# An antibody Fv against the helical face of an EthD family reductase

An exposed aspartate, flanked by basic and hydrophobic side chains, is the most distinctive residue of a largely helical site on an EthD family reductase from Actinomycetes. The binder is an antibody Fv. Nothing here has been tested at the bench: the structures and all effects on binding are computed.

Target sequence: MAASARLIVMWSTPRDQAEFDRHYQEVHIPLARKVPGLRRYTLSKNILQVHGGEPLYLVAELDFDDTSALRKAFDMPEGKALTADTDVLAKNAEVRITVYELDDMLNDSGRA

Starting Fv: VH: QVQLVQSGAEVKKPGSSVKVSCKASGYSISFYDTHWVRQAPGQGLEWIGYIFLLYDKIEYNQKFKDKATITADESTNTAYMELSSLRSEDTAVYYCARAAIYFAYWGQGTLVTVSS VL: DIQMTQSPSTLSASVGDRVTITCSASSSISYLHWYQQKPGKAPKLLIYTASNLESGVPARFSGSGSGTEFTLTISSLQPDDFATYYCHQSDSVPWTFGQGTKVEVK

This is the structural model for those sequences.
Amino acid sequence: MAASARLIVMWSTPRDQAEFDRHYQEVHIPLARKVPGLRRYTLSKNILQVHGGEPLYLVAELDFDDTSALRKAFDMPEGKALTADTDVLAKNAEVRITVYELDDMLNDSGRA
Amino acid sequence: QVQLVQSGAEVKKPGSSVKVSCKASGYSISFYDTHWVRQAPGQGLEWIGYIFLLYDKIEYNQKFKDKATITADESTNTAYMELSSLRSEDTAVYYCARAAIYFAYWGQGTLVTVSS
Amino acid sequence: DIQMTQSPSTLSASVGDRVTITCSASSSISYLHWYQQKPGKAPKLLIYTASNLESGVPARFSGSGSGTEFTLTISSLQPDDFATYYCHQSDSVPWTFGQGTKVEVK
Repeated sequence: MAASARLIVMWSTPRDQAEFDRHYQEVHIPLARKVPGLRRYTLSKNILQVHGGEPLYLVAELDFDDTSALRKAFDMPEGKALTADTDVLAKNAEVRITVYELDDMLNDSGRA
Repeated sequence: QVQLVQSGAEVKKPGSSVKVSCKASGYSISFYDTHWVRQAPGQGLEWIGYIFLLYDKIEYNQKFKDKATITADESTNTAYMELSSLRSEDTAVYYCARAAIYFAYWGQGTLVTVSS
Repeated sequence: DIQMTQSPSTLSASVGDRVTITCSASSSISYLHWYQQKPGKAPKLLIYTASNLESGVPARFSGSGSGTEFTLTISSLQPDDFATYYCHQSDSVPWTFGQGTKVEVK
């Protein structure tokens, strides 16, 4: 099954970039990799701000089969541990977190 | 900033009930677990249960499943715990705490005293 | 249920001492945390997930261990550190605490 739910995490510039990056690599990523039901996990590289809006420092995307799988994952210890670590990072940088369903506009087979 | 403010101390008679409130500020209670922990006089910490609205989950320590009822009101950003059929051994300080996996933020505690 | 056993129950120490408190779990766990509590106050998080220092907690506090055996260390005890300490597991419901370790002045 193609993933149909996404959690997106948008980080503004950290107050202490070196510590943010160290913690993300050494602590946050290992915790995220343990989240059950995770189909795809990506971090942005070389962000180019093409148009308006607040500058973004790092964007993380976590994909799940559907919203039920996503919700279940964050009720499990591994998901809760990632949520707790997001709070640790949030002391260093502003964050926006959004969950949404995916609608594949190049492939209608799942909708038929 | 993140803050949890609990309702004030209560003195209750055996057989009655009490409802303790826990008002959160600085975050939405919908996206974090709200837990309840008690501490009887001179005793350690004992976990009661939690509510996690994101997954529509309420879970209880089996010891308290017939004693405590945990609820939340998203519109007022407030969690509640009701204790029923109070007995003298229910005398304790009751804490609410925000978690995902550990308790970084605690309410100030609510002393519930059960005596005749 | 996962049982958490702290040792010692009470510890007498002087300012400047190295203090070690242990916590044993009845089965292997990944999510072990340490709290400090002073009389009349809510517990305060010190260490999360065995070894991570909470923001604002002095560097003299450290945590270690894995599996079933965990340790909280205060490298040089200060007057503010006389308190009761609890370990806490959050691997499985019911979440459980150790019985507590009271650190008191010698």

Numbering runs sequentially along each chain and follows no antibody scheme. Binder residues carry VH or VL, and residues without a chain label belong to the target.

The aspartate is D75. In the starting model it accepts a hydrogen bond from VH Y50, forms a salt bridge with VH K57, and lies against VH F52 and VH Y55, all in CDR-H2. Farther along the site, VH D33 pairs with K80, while VH Y32 and VH R98 engage D87. CDR-H3 covers the surface from P77 to A84, and VL reaches P77, A81, V88 and K91. Each design makes one substitution in the current lead, which is initially the starting Fv.

## CDR-H2 and the flanks of CDR-H3

VH Y55L, in CDR-H2, is predicted to be harmless. The tyrosine rests against R71, K72 and D75. Leucine keeps R71 and D75 but loses K72, while VH K57 gains packing against D75. The aromatic ring thus appears dispensable, but leucine offers no advantage and the current lead is unchanged.

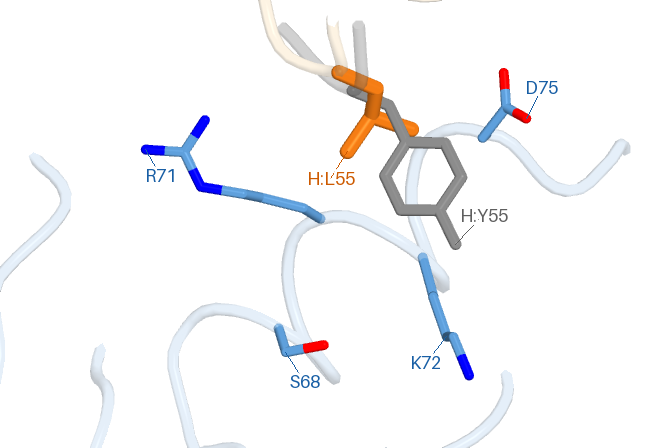
VH Y55L near S68, R71, K72 and D75, with the old side chain in gray, the new one in orange and target residues in blue. These views use one predicted model apiece and draw its polar contacts as dashes; some don't hold up in repeat predictions, and the text doesn't count them.

VH A99S, in CDR-H3, is predicted to be helpful, and this design becomes the current lead. Neither alanine nor serine makes a steady contact with the target, although VH K57 again gains packing against D75. The hydroxyl may support the shape of the loop, but the contacts do not establish a cause.

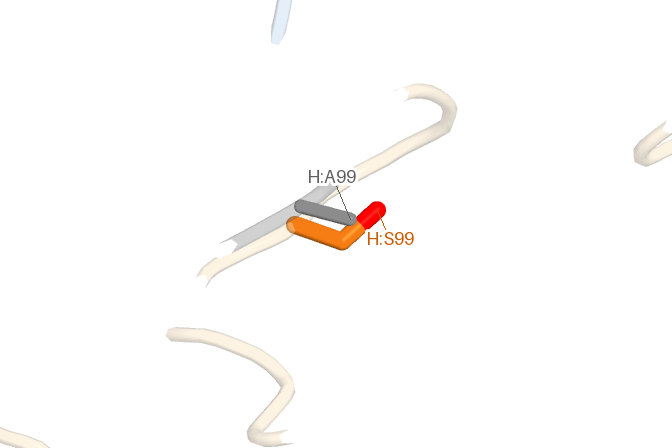
VH A99S, with no target residue close enough to be drawn.

For VH A104D, near the end of CDR-H3, the predicted effect is neutral. Alanine has no stable contact with the target, whereas aspartate brings a negative charge close to D87. Any repulsion seems tolerable here, and the current lead retains alanine.

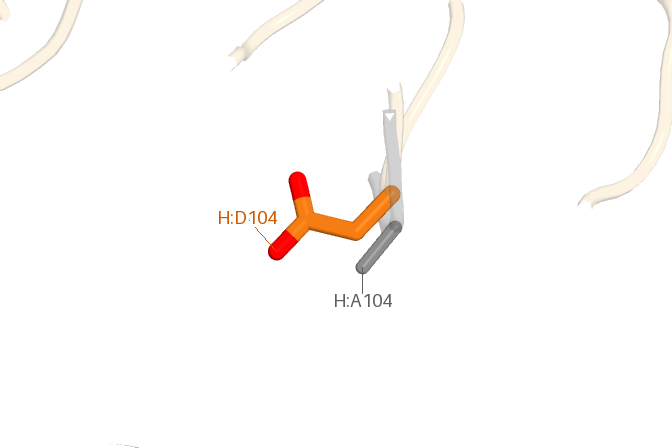
VH A104D, with no target residue within drawing range.

## Contacts along the R71–A81 surface

The CDR-L1 substitution VL Y31R is predicted to be very harmful. Tyrosine lies on P77 and A81, and with arginine the model cannot place the Fv reliably on the target. A long, charged side chain may be a poor match for this small nonpolar patch, though there are no dependable new contacts to confirm it.

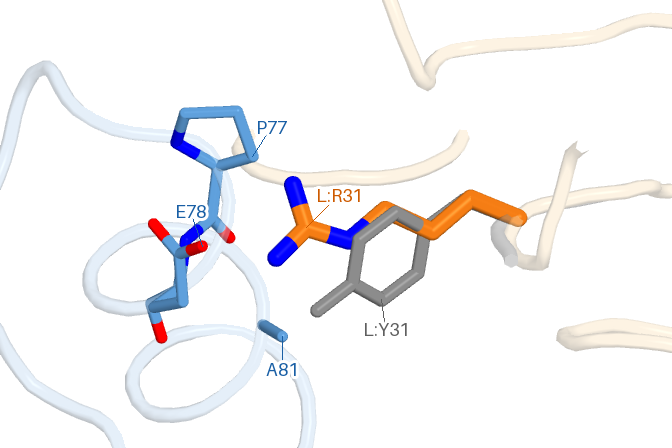
VL Y31R laid onto the pose of the current lead, near P77, E78 and A81.

VH Y55F is predicted to be harmful and is not retained. Where tyrosine touches R71, K72 and D75, phenylalanine shifts to L70 and R71 and makes a backbone hydrogen bond to R71. VH F52 loses its packing on F74 and D75. The close approach of the like charges on VH D33 and D75, present in the current lead, also disappears. Since leucine is tolerated without a hydroxyl, the likelier cost is the rearrangement that takes VH F52 off the target.

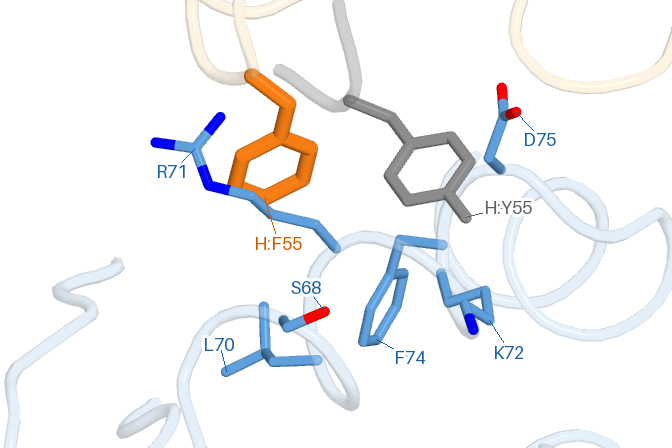
VH Y55F beside S68, L70, R71, K72, F74 and D75.

At the same position, VH Y55E is predicted to be strongly harmful. Glutamate keeps contact with R71 and D75 and loses K72, much as leucine does, and VH D33 again moves away from D75. The similar contacts but different outcomes point to charge. Glutamate places a carboxylate against D75 and forms no compensating salt bridge with R71 or K72. Tyrosine stays in the current lead.

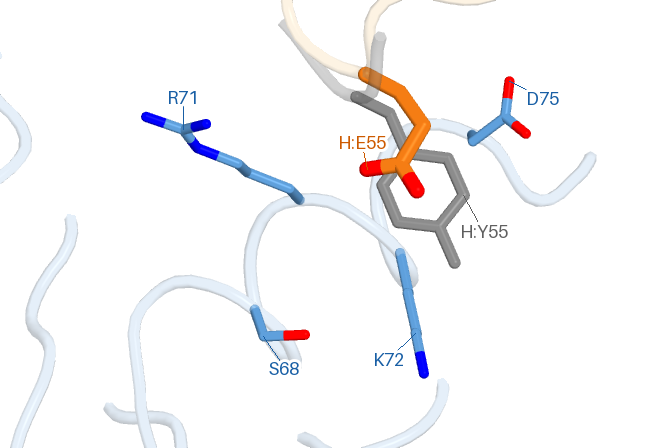
VH Y55E beside S68, R71, K72 and D75.

VH D33T, in CDR-H1, is predicted to be very harmful. The aspartate forms a salt bridge with K80, despite lying near the like charge of D75. With threonine, no reliable binding arrangement emerges. A neutral side chain cannot form this ion pair, which suggests that pairing with K80 is worth much more than relief from any repulsion by D75.

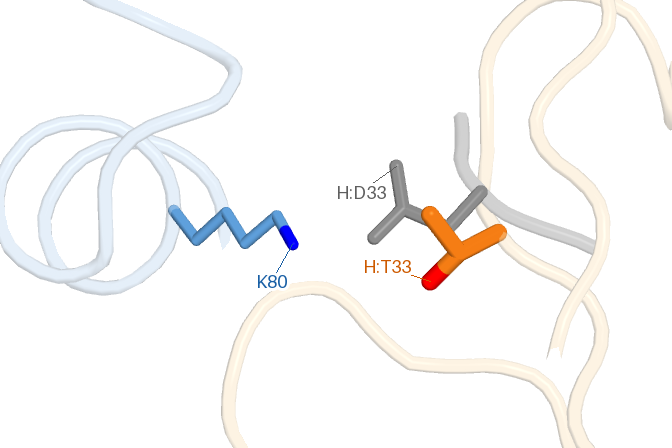
VH D33T next to K80.

VL Y31S is predicted to be harmless, leaving the current lead in place. Serine gives up the tyrosine's contacts with P77 and A81, and the interface adjusts around it. VH F31 gains packing on L7, F74 and T83, VH Y50 loses its hydrogen bond to D75, and VH I101 leaves P77. VH D33 also draws away from D75. These changes may offset one another. The tolerance of serine suggests that arginine's penalty comes from its charge or length more than from loss of the ring.

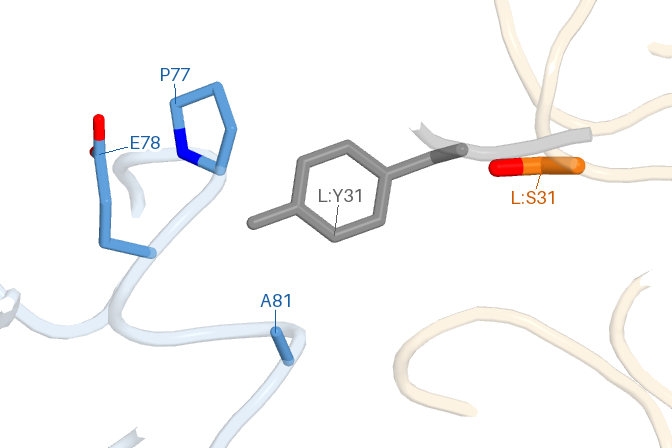
VL Y31S near P77, E78 and A81.

## CDR-H2 against the L70–D75 helix

VH Y55N is predicted to be helpful and is carried into the current lead. Asparagine loses the tyrosine's contact with K72 but stays against R71 and D75, and it adds a hydrogen bond to D75. Elsewhere, VH Y50 loses its own bond to D75, VH D33 moves away from that residue, and VH I101 exchanges P77 for A84. A short, neutral amide can donate a hydrogen bond to a carboxylate. This plausibly sets asparagine apart from leucine, phenylalanine and glutamate, whose side chains cannot.

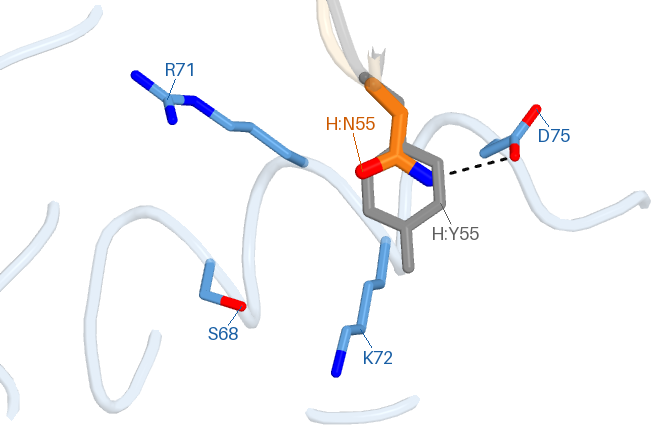
VH Y55N beside S68, R71, K72 and D75.

Enlarging another CDR-H2 residue, VH F52W, is predicted to be severely harmful. In the current lead the phenylalanine fits against F74, D75 and K80. The tryptophan design has no well-defined placement on the target, so its contacts cannot be interpreted. The larger indole may simply exceed the available space.

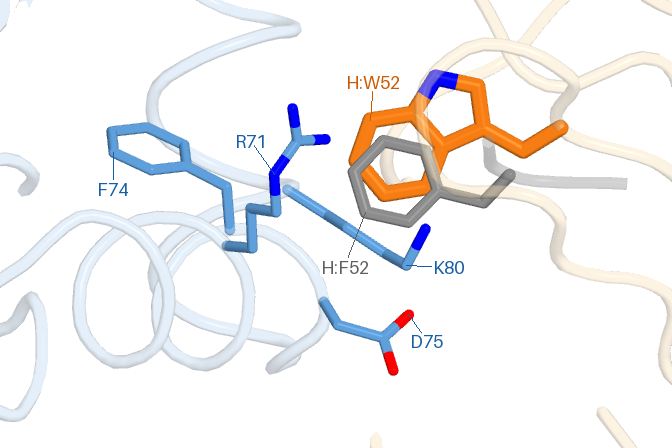
VH F52W among R71, F74, D75 and K80.

VH L54F, also in CDR-H2, is predicted to be helpful, and it joins VH A99S and VH Y55N in the current lead. Leucine packs on R71 alone. Phenylalanine extends to L70 and restores a backbone hydrogen bond to R71 that was present in the starting model. VH Y50 regains its bond to D75, VH I101 returns from A84 to P77, and VH D33 is again close to D75. At the far end of the site, VL Y48 loses its packing on V88 and VL E54 its salt bridge with K91. Broader hydrophobic contact around L70 probably outweighs those peripheral losses.

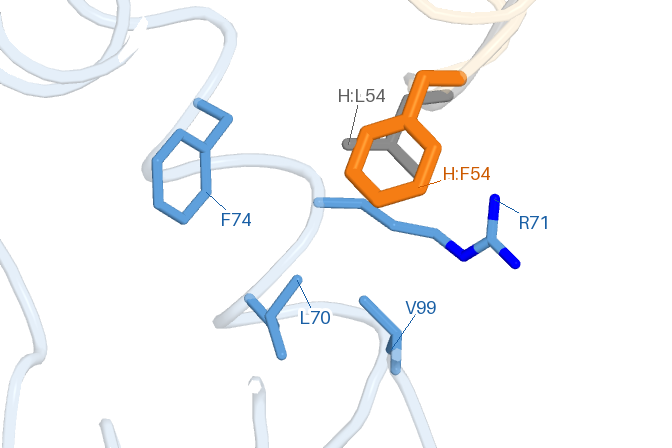
VH L54F near L70, R71, F74 and V99.

## The VL edge of the interface

The framework substitution VL Y48N is predicted to be harmless. By this stage the tyrosine only grazes V88, and asparagine makes no steady contact. So little contact is lost that a neutral result is reasonable, and the current lead keeps tyrosine.

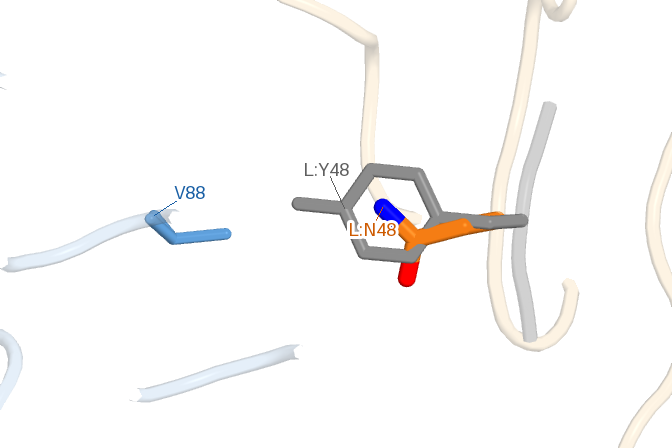
VL Y48N next to V88.

In CDR-L3, VL S90G is predicted to be harmful and is discarded. Serine makes only marginal contact with P77, and glycine has no steady contact at all. That small difference hardly explains the result. Glycine may loosen the loop or remove support within the Fv.

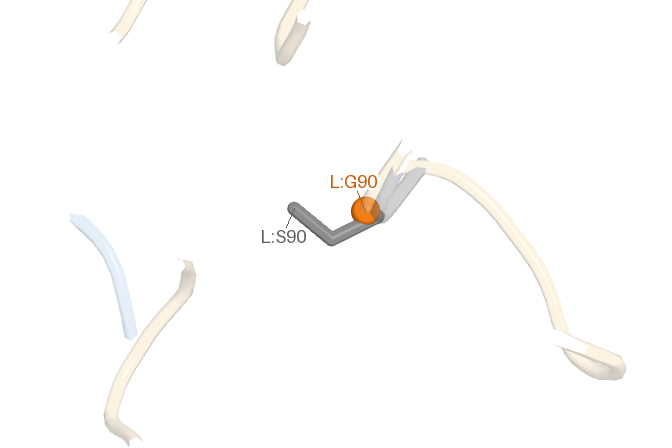
VL S90G, with no target residue near enough to be shown.

## VH contacts around D75 and A84

VH F52N is predicted to be very harmful. Phenylalanine packs on F74 and D75, whereas asparagine holds no stable contact with the target. VH Y50 loses its hydrogen bond to D75, VH Y32 leaves T83, and VH D33 moves away from D75. Recovery of the salt bridge between VL E54 and K91 does not compensate. Together with the tryptophan design, this suggests that the position needs a hydrophobic side chain of about phenylalanine's size, and the current lead keeps it.

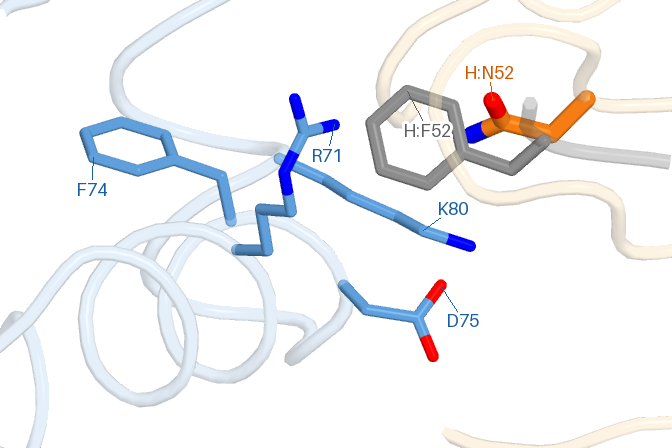
VH F52N among R71, F74, D75 and K80.

VH Y102L, in CDR-H3, is predicted to be strongly harmful and is not adopted. Both side chains pack on A84, so the visible differences lie elsewhere. VH Y32 loses its packing and hydrogen bond with D87, and VH D33 draws away from D75. VH Y105 gains contact with D87 and K91, and VH N55 bonds to the backbone of R71. The tyrosine may help set the position of the VH loops, so that keeping its contact with A84 is not enough.

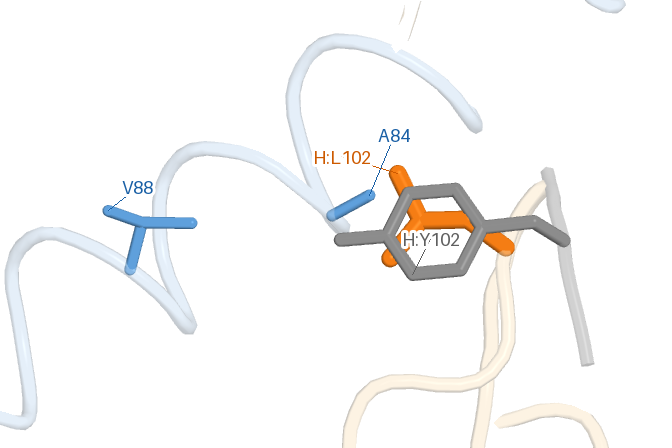
VH Y102L near A84 and V88.

VH Y50D, in CDR-H2, is predicted to be harmful, so tyrosine remains. The tyrosine hydroxyl bonds to D75, while the shorter aspartate makes no steady contact. VH K57 also comes close to the like charge of K80. Other designs lose the D75 bond without a net penalty, so the added negative charge or the missing ring probably contributes.

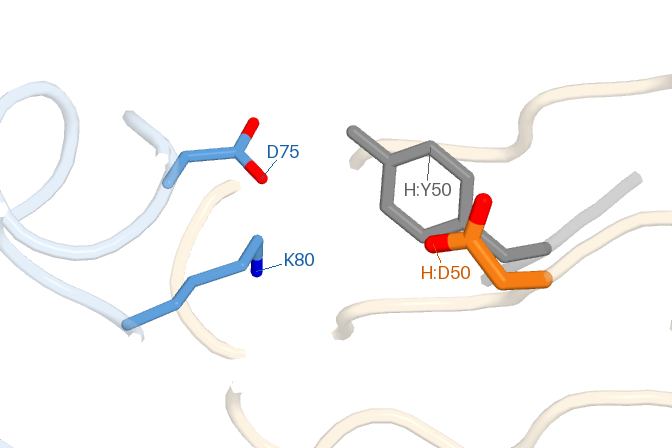
VH Y50D near D75 and K80.

VH N55K is predicted to be very harmful and leaves the current lead unchanged. Asparagine now packs on R71, K72 and D75, with hydrogen bonds to D75 and the K72 backbone. Lysine keeps the packing but loses the bonds, and it forms no salt bridge with D75. VH D33 moves away from D75. New contacts of VH F54 with F74, and of VL E54 and VL S55 with K91, do not make up the loss. The missing hydrogen bonds, and perhaps a positive charge beside R71 and K72, are likely causes.

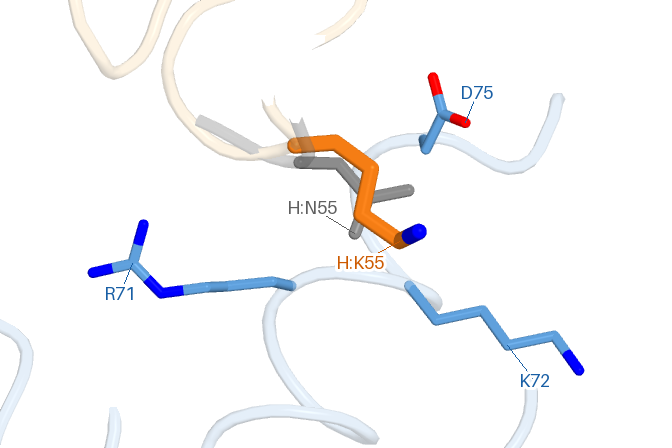
VH N55K beside R71, K72 and D75.

## The resulting interface

The best design combines VH A99S, VH Y55N and VH L54F, with VL unchanged. It is predicted to bind far better than the starting Fv, and its interface is modelled with confidence.

Final Fv: VH: QVQLVQSGAEVKKPGSSVKVSCKASGYSISFYDTHWVRQAPGQGLEWIGYIFLFNDKIEYNQKFKDKATITADESTNTAYMELSSLRSEDTAVYYCARSAIYFAYWGQGTLVTVSS VL: DIQMTQSPSTLSASVGDRVTITCSASSSISYLHWYQQKPGKAPKLLIYTASNLESGVPARFSGSGSGTEFTLTISSLQPDDFATYYCHQSDSVPWTFGQGTKVEVK

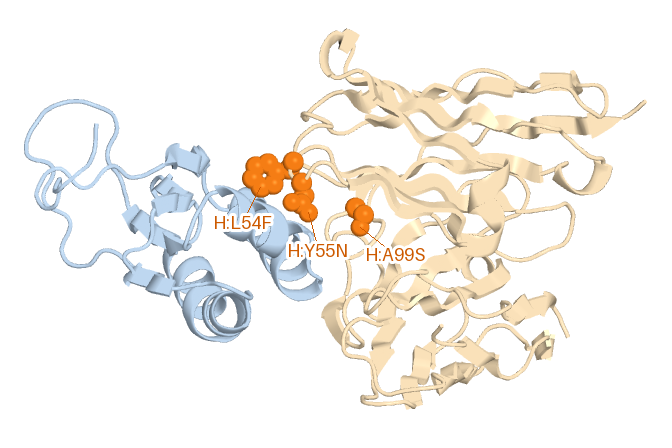
The whole final complex, with the target in pale blue, the binder in pale orange and side chains that differ from the start as orange spheres.

The predictions favor an interface carried mainly by VH, with CDR-H2 fitted around D75. They favor phenylalanine at VH 52 against F74, phenylalanine at VH 54 against L70 and R71, and neutral hydrogen bond donors for D75, namely tyrosine at VH 50 and asparagine at VH 55. K80 is best met by aspartate at VH 33, and A84 by tyrosine at VH 102. Serine is preferred at VH 99 and VL 90, for reasons the contacts leave open. VH K57 on D75, VH Y32 and VH R98 on D87, and VH A100 and VH I101 on the P77–A84 surface remain in the model, but no substitution tests them.

The predictions argue against either charge or phenylalanine at VH 55, tryptophan or asparagine at VH 52, aspartate at VH 50, leucine at VH 102, glycine at VL 90 and arginine at VL 31. They also disfavor giving up the salt bridge to K80. The VL contacts with V88 and K91 appear expendable when CDR-H2 fits its helix well.